# Reading an antibody interface with a DUF3501 protein

The starting design is an antibody Fv set against a bacterial DUF3501 domain-containing protein.

Target: MLERQDLLTLEEYAEKRSSIRQETIQVKKLREVHLGEHIRMIFENKQTVQYQVQEMLRIEKIFESSEIQDELDVYNALVPNGANLKATMMIEYSDVAERIVALTELIGVEKSIYFQVGNHEKAFPICNEDLERETDVKTSAVHFMRFEFTQEMIDDFIAGSTIKVGSTHPNYDYEMTLDTESQKVLSGDFTS

Starting design: VH: QVQLVQSGAEVKKPGASVKVSCKAFGYGFTKRLIHWVRQAPGQGLEWVGWILLSTDETRYAQKFQGRVTMTRDTSISTAYMELSRLRSDDTAVYYCARPELEDKKLSESWGQGTMVTVSS VL: DIQMTQSPSSVSASVGDRVTIACQASQYIDDYLNWYQQRPGKAPQLLIYAADYLGSGVPSRFSGSGSGTDFTLTINSLQPEDFATYYCQQMGNFPWTFGGGTKLEIK

Predicted starting complex, target first:
Amino acid sequence: MLERQDLLTLEEYAEKRSSIRQETIQVKKLREVHLGEHIRMIFENKQTVQYQVQEMLRIEKIFESSEIQDELDVYNALVPNGANLKATMMIEYSDVAERIVALTELIGVEKSIYFQVGNHEKAFPICNEDLERETDVKTSAVHFMRFEFTQEMIDDFIAGSTIKVGSTHPNYDYEMTLDTESQKVLSGDFTS
Amino acid sequence: QVQLVQSGAEVKKPGASVKVSCKAFGYGFTKRLIHWVRQAPGQGLEWVGWILLSTDETRYAQKFQGRVTMTRDTSISTAYMELSRLRSDDTAVYYCARPELEDKKLSESWGQGTMVTVSS
Amino acid sequence: DIQMTQSPSSVSASVGDRVTIACQASQYIDDYLNWYQQRPGKAPQLLIYAADYLGSGVPSRFSGSGSGTDFTLTINSLQPEDFATYYCQQMGNFPWTFGGGTKLEIK
């Protein structure tokens, strides 16, 4: 979890922002998973969430201690806990008409995404927790996802078992094998 | 092009149920969302709900929650809207509609409408 | 629910006129707004999607503009077939609410 002492002051952040932003971009590239042409997931960690918090504080000019703590409490919901993976999923279409049709055809797709560690049962996510009830099916191109894993799944994930990532949605039936570099990076979110 | 053909007019008594059908002629039936819109005589358009034909997932406007059921039969390319416990203010033309994509331009196919009259 | 307010509720105009119809959302809806035309006794037809894109087969005399909460449909050089009722619909959030309509009558 992010704590108050993990944050840079606004002055320190302003001085280091360019470097921090570039480092965060590189980290996100290694935590990005593409499922087919139109779904991209970015798996959050403590560093990527800290960047989001520090950008919010800078943009909104938030420097009061209690307000800073309020932002931490909100954003900590995005930090993995050692037994899960947390992602932001984007549905991406460059053409407006295609996007409108796709967002209606892909209603529920976020709930159909899975990880499969070796021969274990598929792990489906809990989606959009902590948000106001929304109809993510009509206009939302962004979803928040939490994948929970059993200890046996985690052990096999870390040990290098084959990891499948896919969707069971009838209109988005894709599966891919997670590459070994991404698997190694995401294994870092687990506590042994 | 895709055509939506709806079932014929219905006359019902208060407390009854009505089931309106919407048959699609063309391609791509199971990928698309079908939404239902009604219009009371002399009034504006009112969204009732939608069904995603591929997954059978539905959403209804709160006003109709508990009284409306949207279903589909993919084997005959037909969507249904059933409204129960009818009241006189349910008298309306009921339309089904479906988005279409033609060379990266959006259009919509609409059924011809089904008049439902609720009278004692 | 997002409320959609159209103005005016009716307008009289002559063939060749330019008419502007406004639509205001009670909440931010980005550009997720459609415009429909409905002739008497007919089903609605999509005119504009995503605030300013012409639907398939729609004449170029129709145009849309706006984003956020304030939207406009403009009809340049009215034709006899344009006398109808016009509705906006937001598709930003469930439920997909319509405006109350604007009746365009021949003067």

Every structure and binding outcome here is computed, not measured. Numbering runs sequentially along each chain.

Light Y49 and heavy CDR-H3 cover a helical stretch around target V96, A97 and I100. Further along, heavy R32 forms a salt bridge with target E105, while CDR-H2 meets the target loops carrying I107 and H169 to N171.

## 1. Heavy position 105

Does K to L at heavy position 105 give the target a stronger partner? No, a weaker one is predicted. The CDR-H3 lysine only grazes target A97, and the leucine variant cannot be placed confidently, so the contacts leave the loss unexplained.

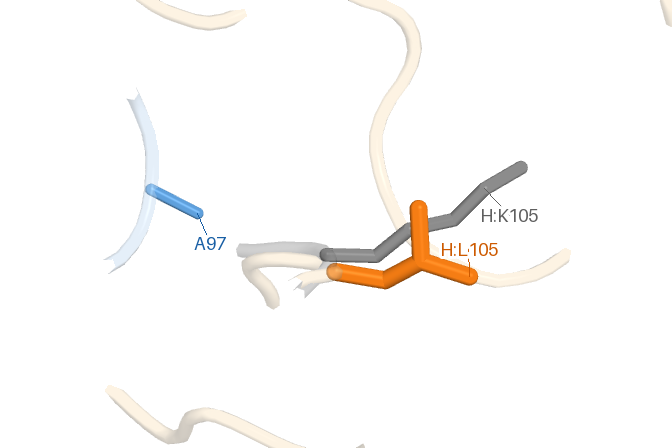
K to L at heavy position 105 beside target A97, with the old side chain gray, the new one orange and the target blue. Only one of the repeated predictions is pictured each time, with dashes for its possible hydrogen bonds; the text follows the consensus of the predictions, so the two can differ.

## 2. Heavy position 54

Would S to M at heavy position 54 disrupt binding? Yes, predicted binding weakens. Serine rests against target P170 and hydrogen-bonds to N171. Methionine yields no reliable pose, perhaps because it is too long for this spot.

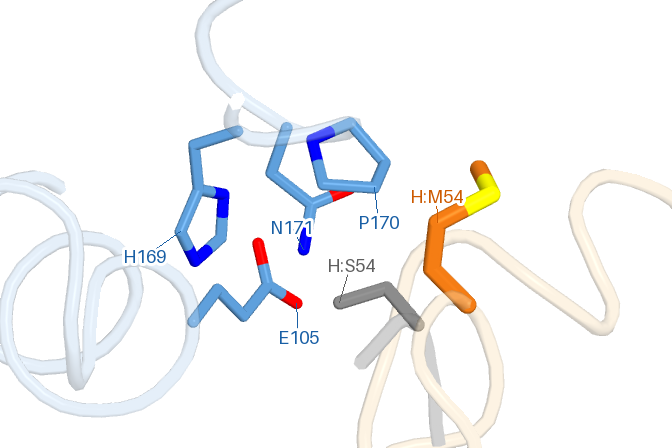
S to M at heavy position 54, with target H169, P170 and N171.

## 3. Heavy position 54 again

Is binding preserved with S to A at heavy position 54? Preserved and improved, the prediction says, and this becomes the working design. Alanine gives up the hydrogen bond and only brushes target P170 and N171. Staying small may matter more here than offering a hydroxyl.

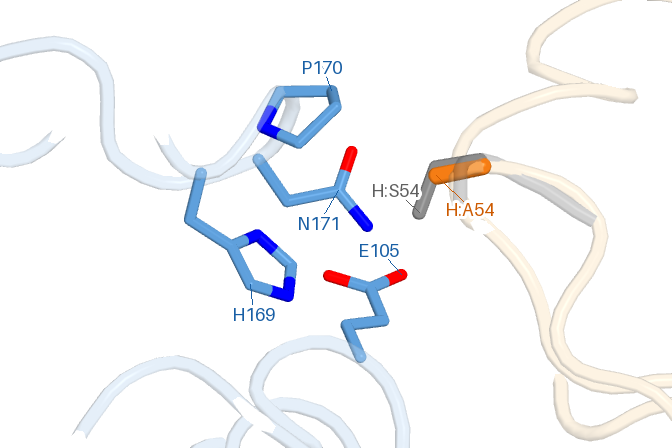
S to A at heavy position 54, with target H169, P170 and N171.

## 4. Light position 95

How does P to L at light position 95 affect recognition? Modelled recognition improves, and the mutation stays. Neither residue holds a steady target contact, but neighbouring light F94 now meets target I107, while heavy R59 loses a salt bridge to target D136. Removing the rigid proline may let CDR-L3 settle differently.

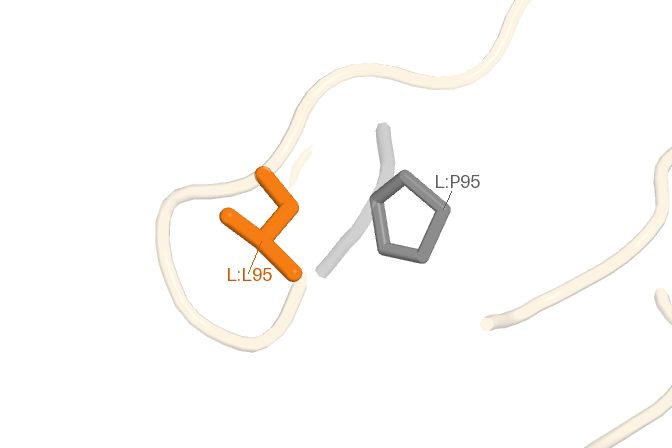
P to L at light position 95, with no target residue close enough to draw.

## 5. Heavy position 50

What's the verdict on W to L at heavy position 50? Unfavorable: weaker binding is expected. Both side chains touch target I107, though the broad tryptophan ring may cover it better. Contacts appear elsewhere, but heavy K31 loses its packing and backbone hydrogen bond with target N171.

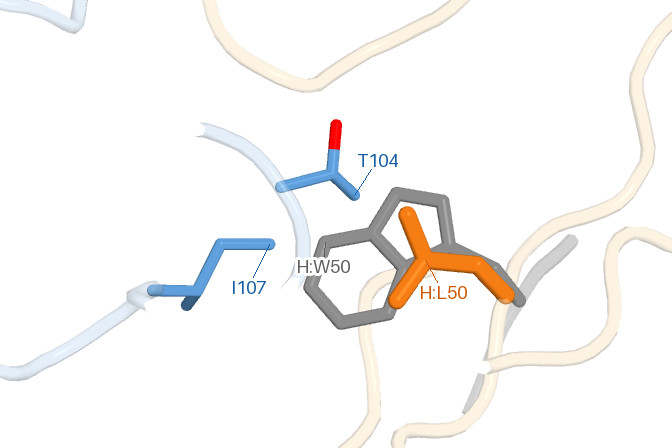
W to L at heavy position 50, with target T104 and I107.

## 6. Heavy position 52 and light position 27

Do L to W at heavy position 52 and Q to R at light position 27 make a stronger partner? No, the computed binding is weaker. Tryptophan trades leucine's contact with target E105 for I107, H169 and a hydrogen bond to the T104 backbone. Heavy W50 and T55 lose target I107 and P170 respectively, suggesting crowding. Light 27 has no steady contact either way, but neither mutation is tested alone.

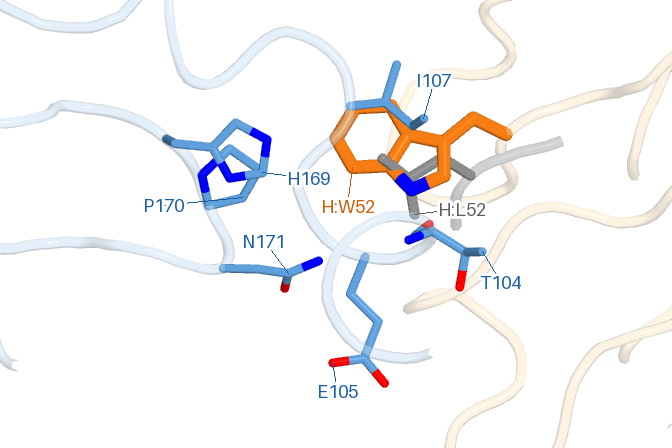
L to W at heavy position 52, with target T104, E105, I107 and H169.

## 7. Heavy position 101

Would L to R at heavy position 101 disrupt binding? Yes, and severely, by prediction. Leucine lies against target A97 and E98, whereas the arginine variant finds no convincing pose. Despite the nearby acid, this helix surface seems to suit a compact nonpolar group better than a long charged one.

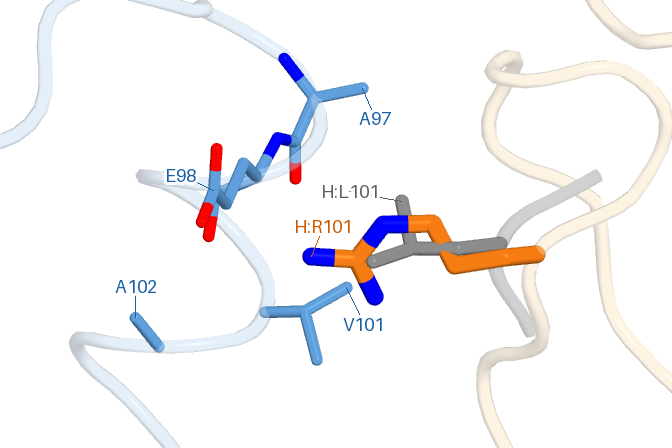
L to R at heavy position 101, overlaid on the working design's pose, with target A97, E98 and V101.

## 8. Heavy position 57

Does binding hold up with E to Y at heavy position 57? No, it is predicted to fall. Glutamate scarcely reaches target I107, while tyrosine lies against both I107 and G108. The added contact does not explain the decline.

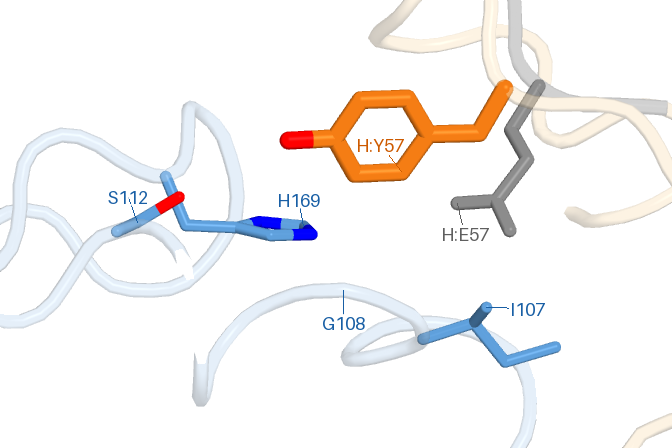
E to Y at heavy position 57, with target I107 and G108.

## 9. Heavy position 33 and light position 93

What do L to Y at heavy position 33 and N to V at light position 93 do to recognition? It looks essentially the same in the model, so neither is kept. Tyrosine retains target T104 and adds E105. Valine packs against target D136 and K138, where asparagine only skimmed V137 and K138. Losses elsewhere, including heavy L106 against target I100, may offset the gains.

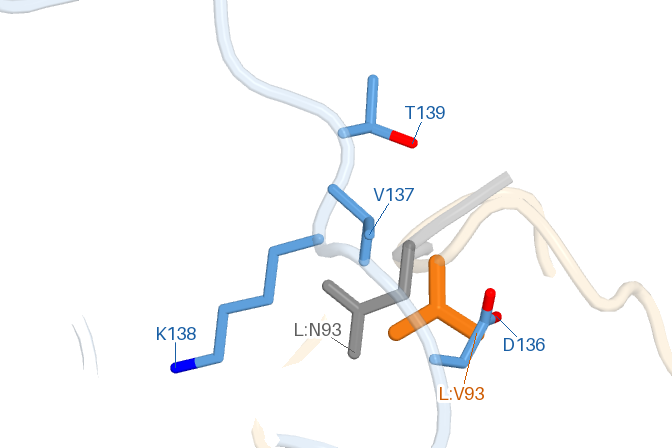
N to V at light position 93, with target D136, V137 and K138.

## 10. Heavy position 53 and light position 91

What's the verdict on L to P at heavy position 53 with M to Y at light position 91? Favorable: predicted binding strengthens, and both join the working design. Tyrosine, like methionine, touches target I100, possibly with a firmer surface. Heavy 53 makes no steady contact before or after, though proline could stiffen CDR-H2. Heavy K31 also gains target E105. The credit belongs to the pair.

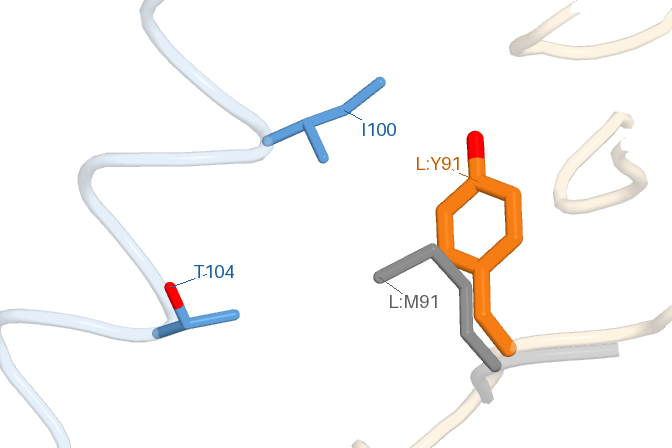
M to Y at light position 91, with target I100 and T104.

## 11. Heavy positions 54 and 55

Do A to Y at heavy position 54 and T to W at heavy position 55 give a stronger partner? No, a far weaker one is predicted. Both positions still meet target P170, and 55 keeps H169, but heavy L52 loses target E105. Two large rings may push CDR-H2 out of place.

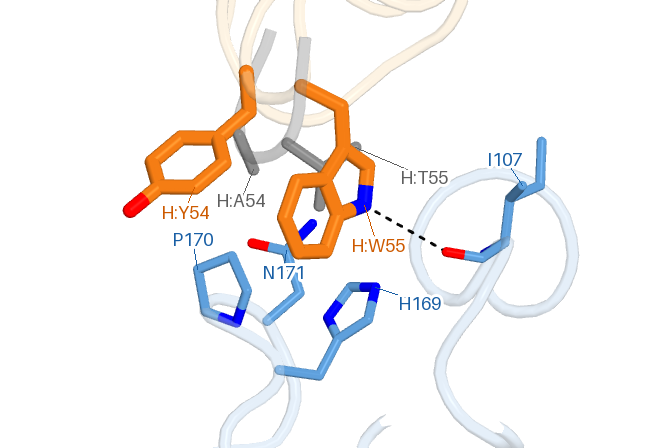
A to Y at heavy position 54 and T to W at 55, with target H169, P170 and N171.

## 12. Light position 49

Would Y to G at light position 49 disrupt binding? Yes, modelled binding drops. This framework tyrosine spans target V96, A97 and I100, while glycine hardly reaches I100. Light Y91 and F94 also lose helix contacts. New salt bridges elsewhere apparently cannot replace that nonpolar cover.

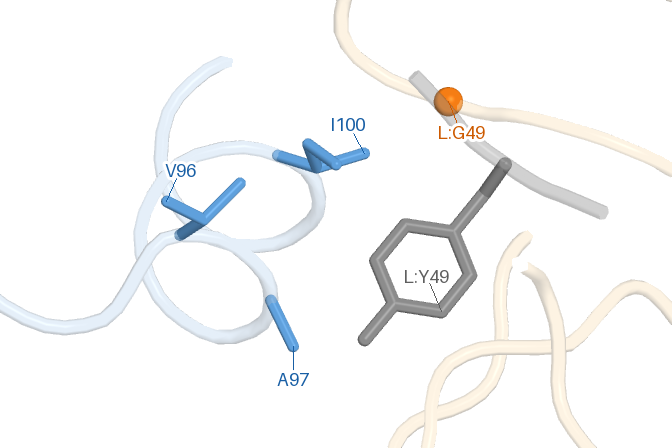
Y to G at light position 49, with target V96, A97 and I100.

## 13. Heavy position 33

Is binding preserved with L to Q at heavy position 33? Yes, essentially preserved in the prediction, and the working design keeps leucine. Glutamine holds target T104 but drops I107, and light Y49 loses target V96. The position seems to tolerate some polarity.

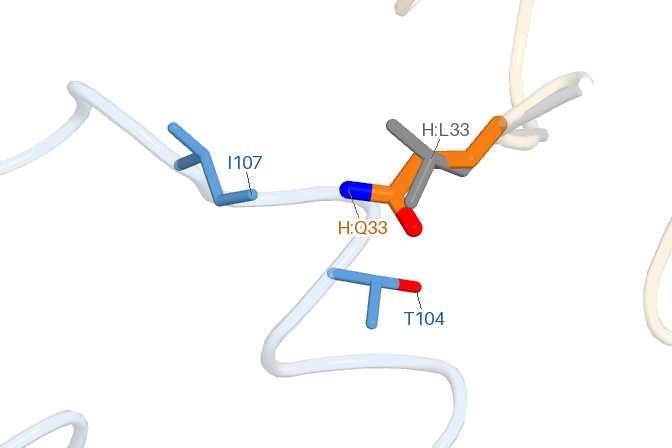
L to Q at heavy position 33, with target T104 and I107.

## 14. Heavy position 33 and light position 93 again

How do L to N at heavy position 33 and N to Q at light position 93 affect recognition? Predicted recognition suffers badly. Heavy N33 keeps target T104 but loses I107. Light Q93 only skims target D136 to K138, where asparagine sat against V137, and heavy K104 loses target D95. Looser packing at either mutated site could be responsible.

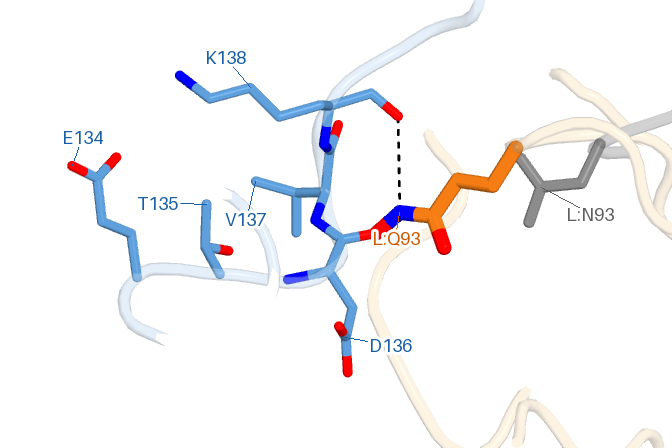
N to Q at light position 93, with target D136, V137 and K138.

## What this target wants

Design 10 is the overall best, with far better predicted binding than the start and a moderately confident interface. It carries heavy P53 and A54 with light Y91 and L95.

Final design: VH: QVQLVQSGAEVKKPGASVKVSCKAFGYGFTKRLIHWVRQAPGQGLEWVGWILPATDETRYAQKFQGRVTMTRDTSISTAYMELSRLRSDDTAVYYCARPELEDKKLSESWGQGTMVTVSS VL: DIQMTQSPSSVSASVGDRVTIACQASQYIDDYLNWYQQRPGKAPQLLIYAADYLGSGVPSRFSGSGSGTDFTLTINSLQPEDFATYYCQQYGNFLWTFGGGTKLEIK

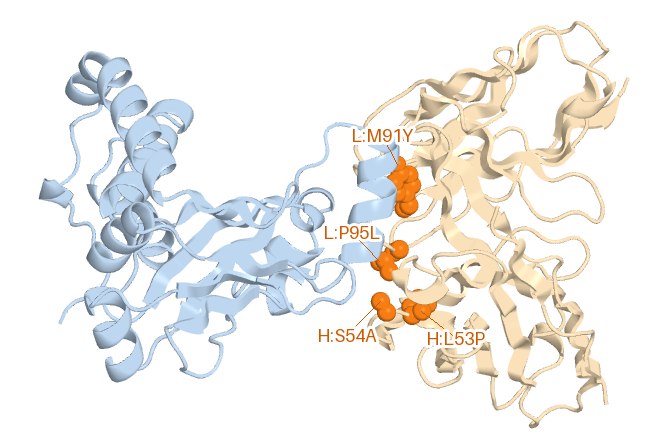
The final complex, with the target pale blue, the binder pale orange and side chains that differ from the start as orange spheres.

The predictions favor nonpolar and aromatic cover along the target helix: light Y49 over V96, A97 and I100, heavy L101 against A97 and E98, and heavy W50 on I107 just beyond. Light Y91 and F94 extend that surface, and heavy R32 pairs with target E105.

They also favor a small side chain at heavy 54 beside target P170, leucine at light 95, and heavy P53 together with light Y91. Heavy 33 accepts leucine or glutamine.

They disfavor added bulk at heavy 54 and 57, arginine at heavy 101, leucine at heavy 105, and removing the rings at heavy 50 or light 49. Tryptophan at heavy 52 or 55, asparagine at heavy 33 and glutamine at light 93 also look risky, though each appears only in a paired change.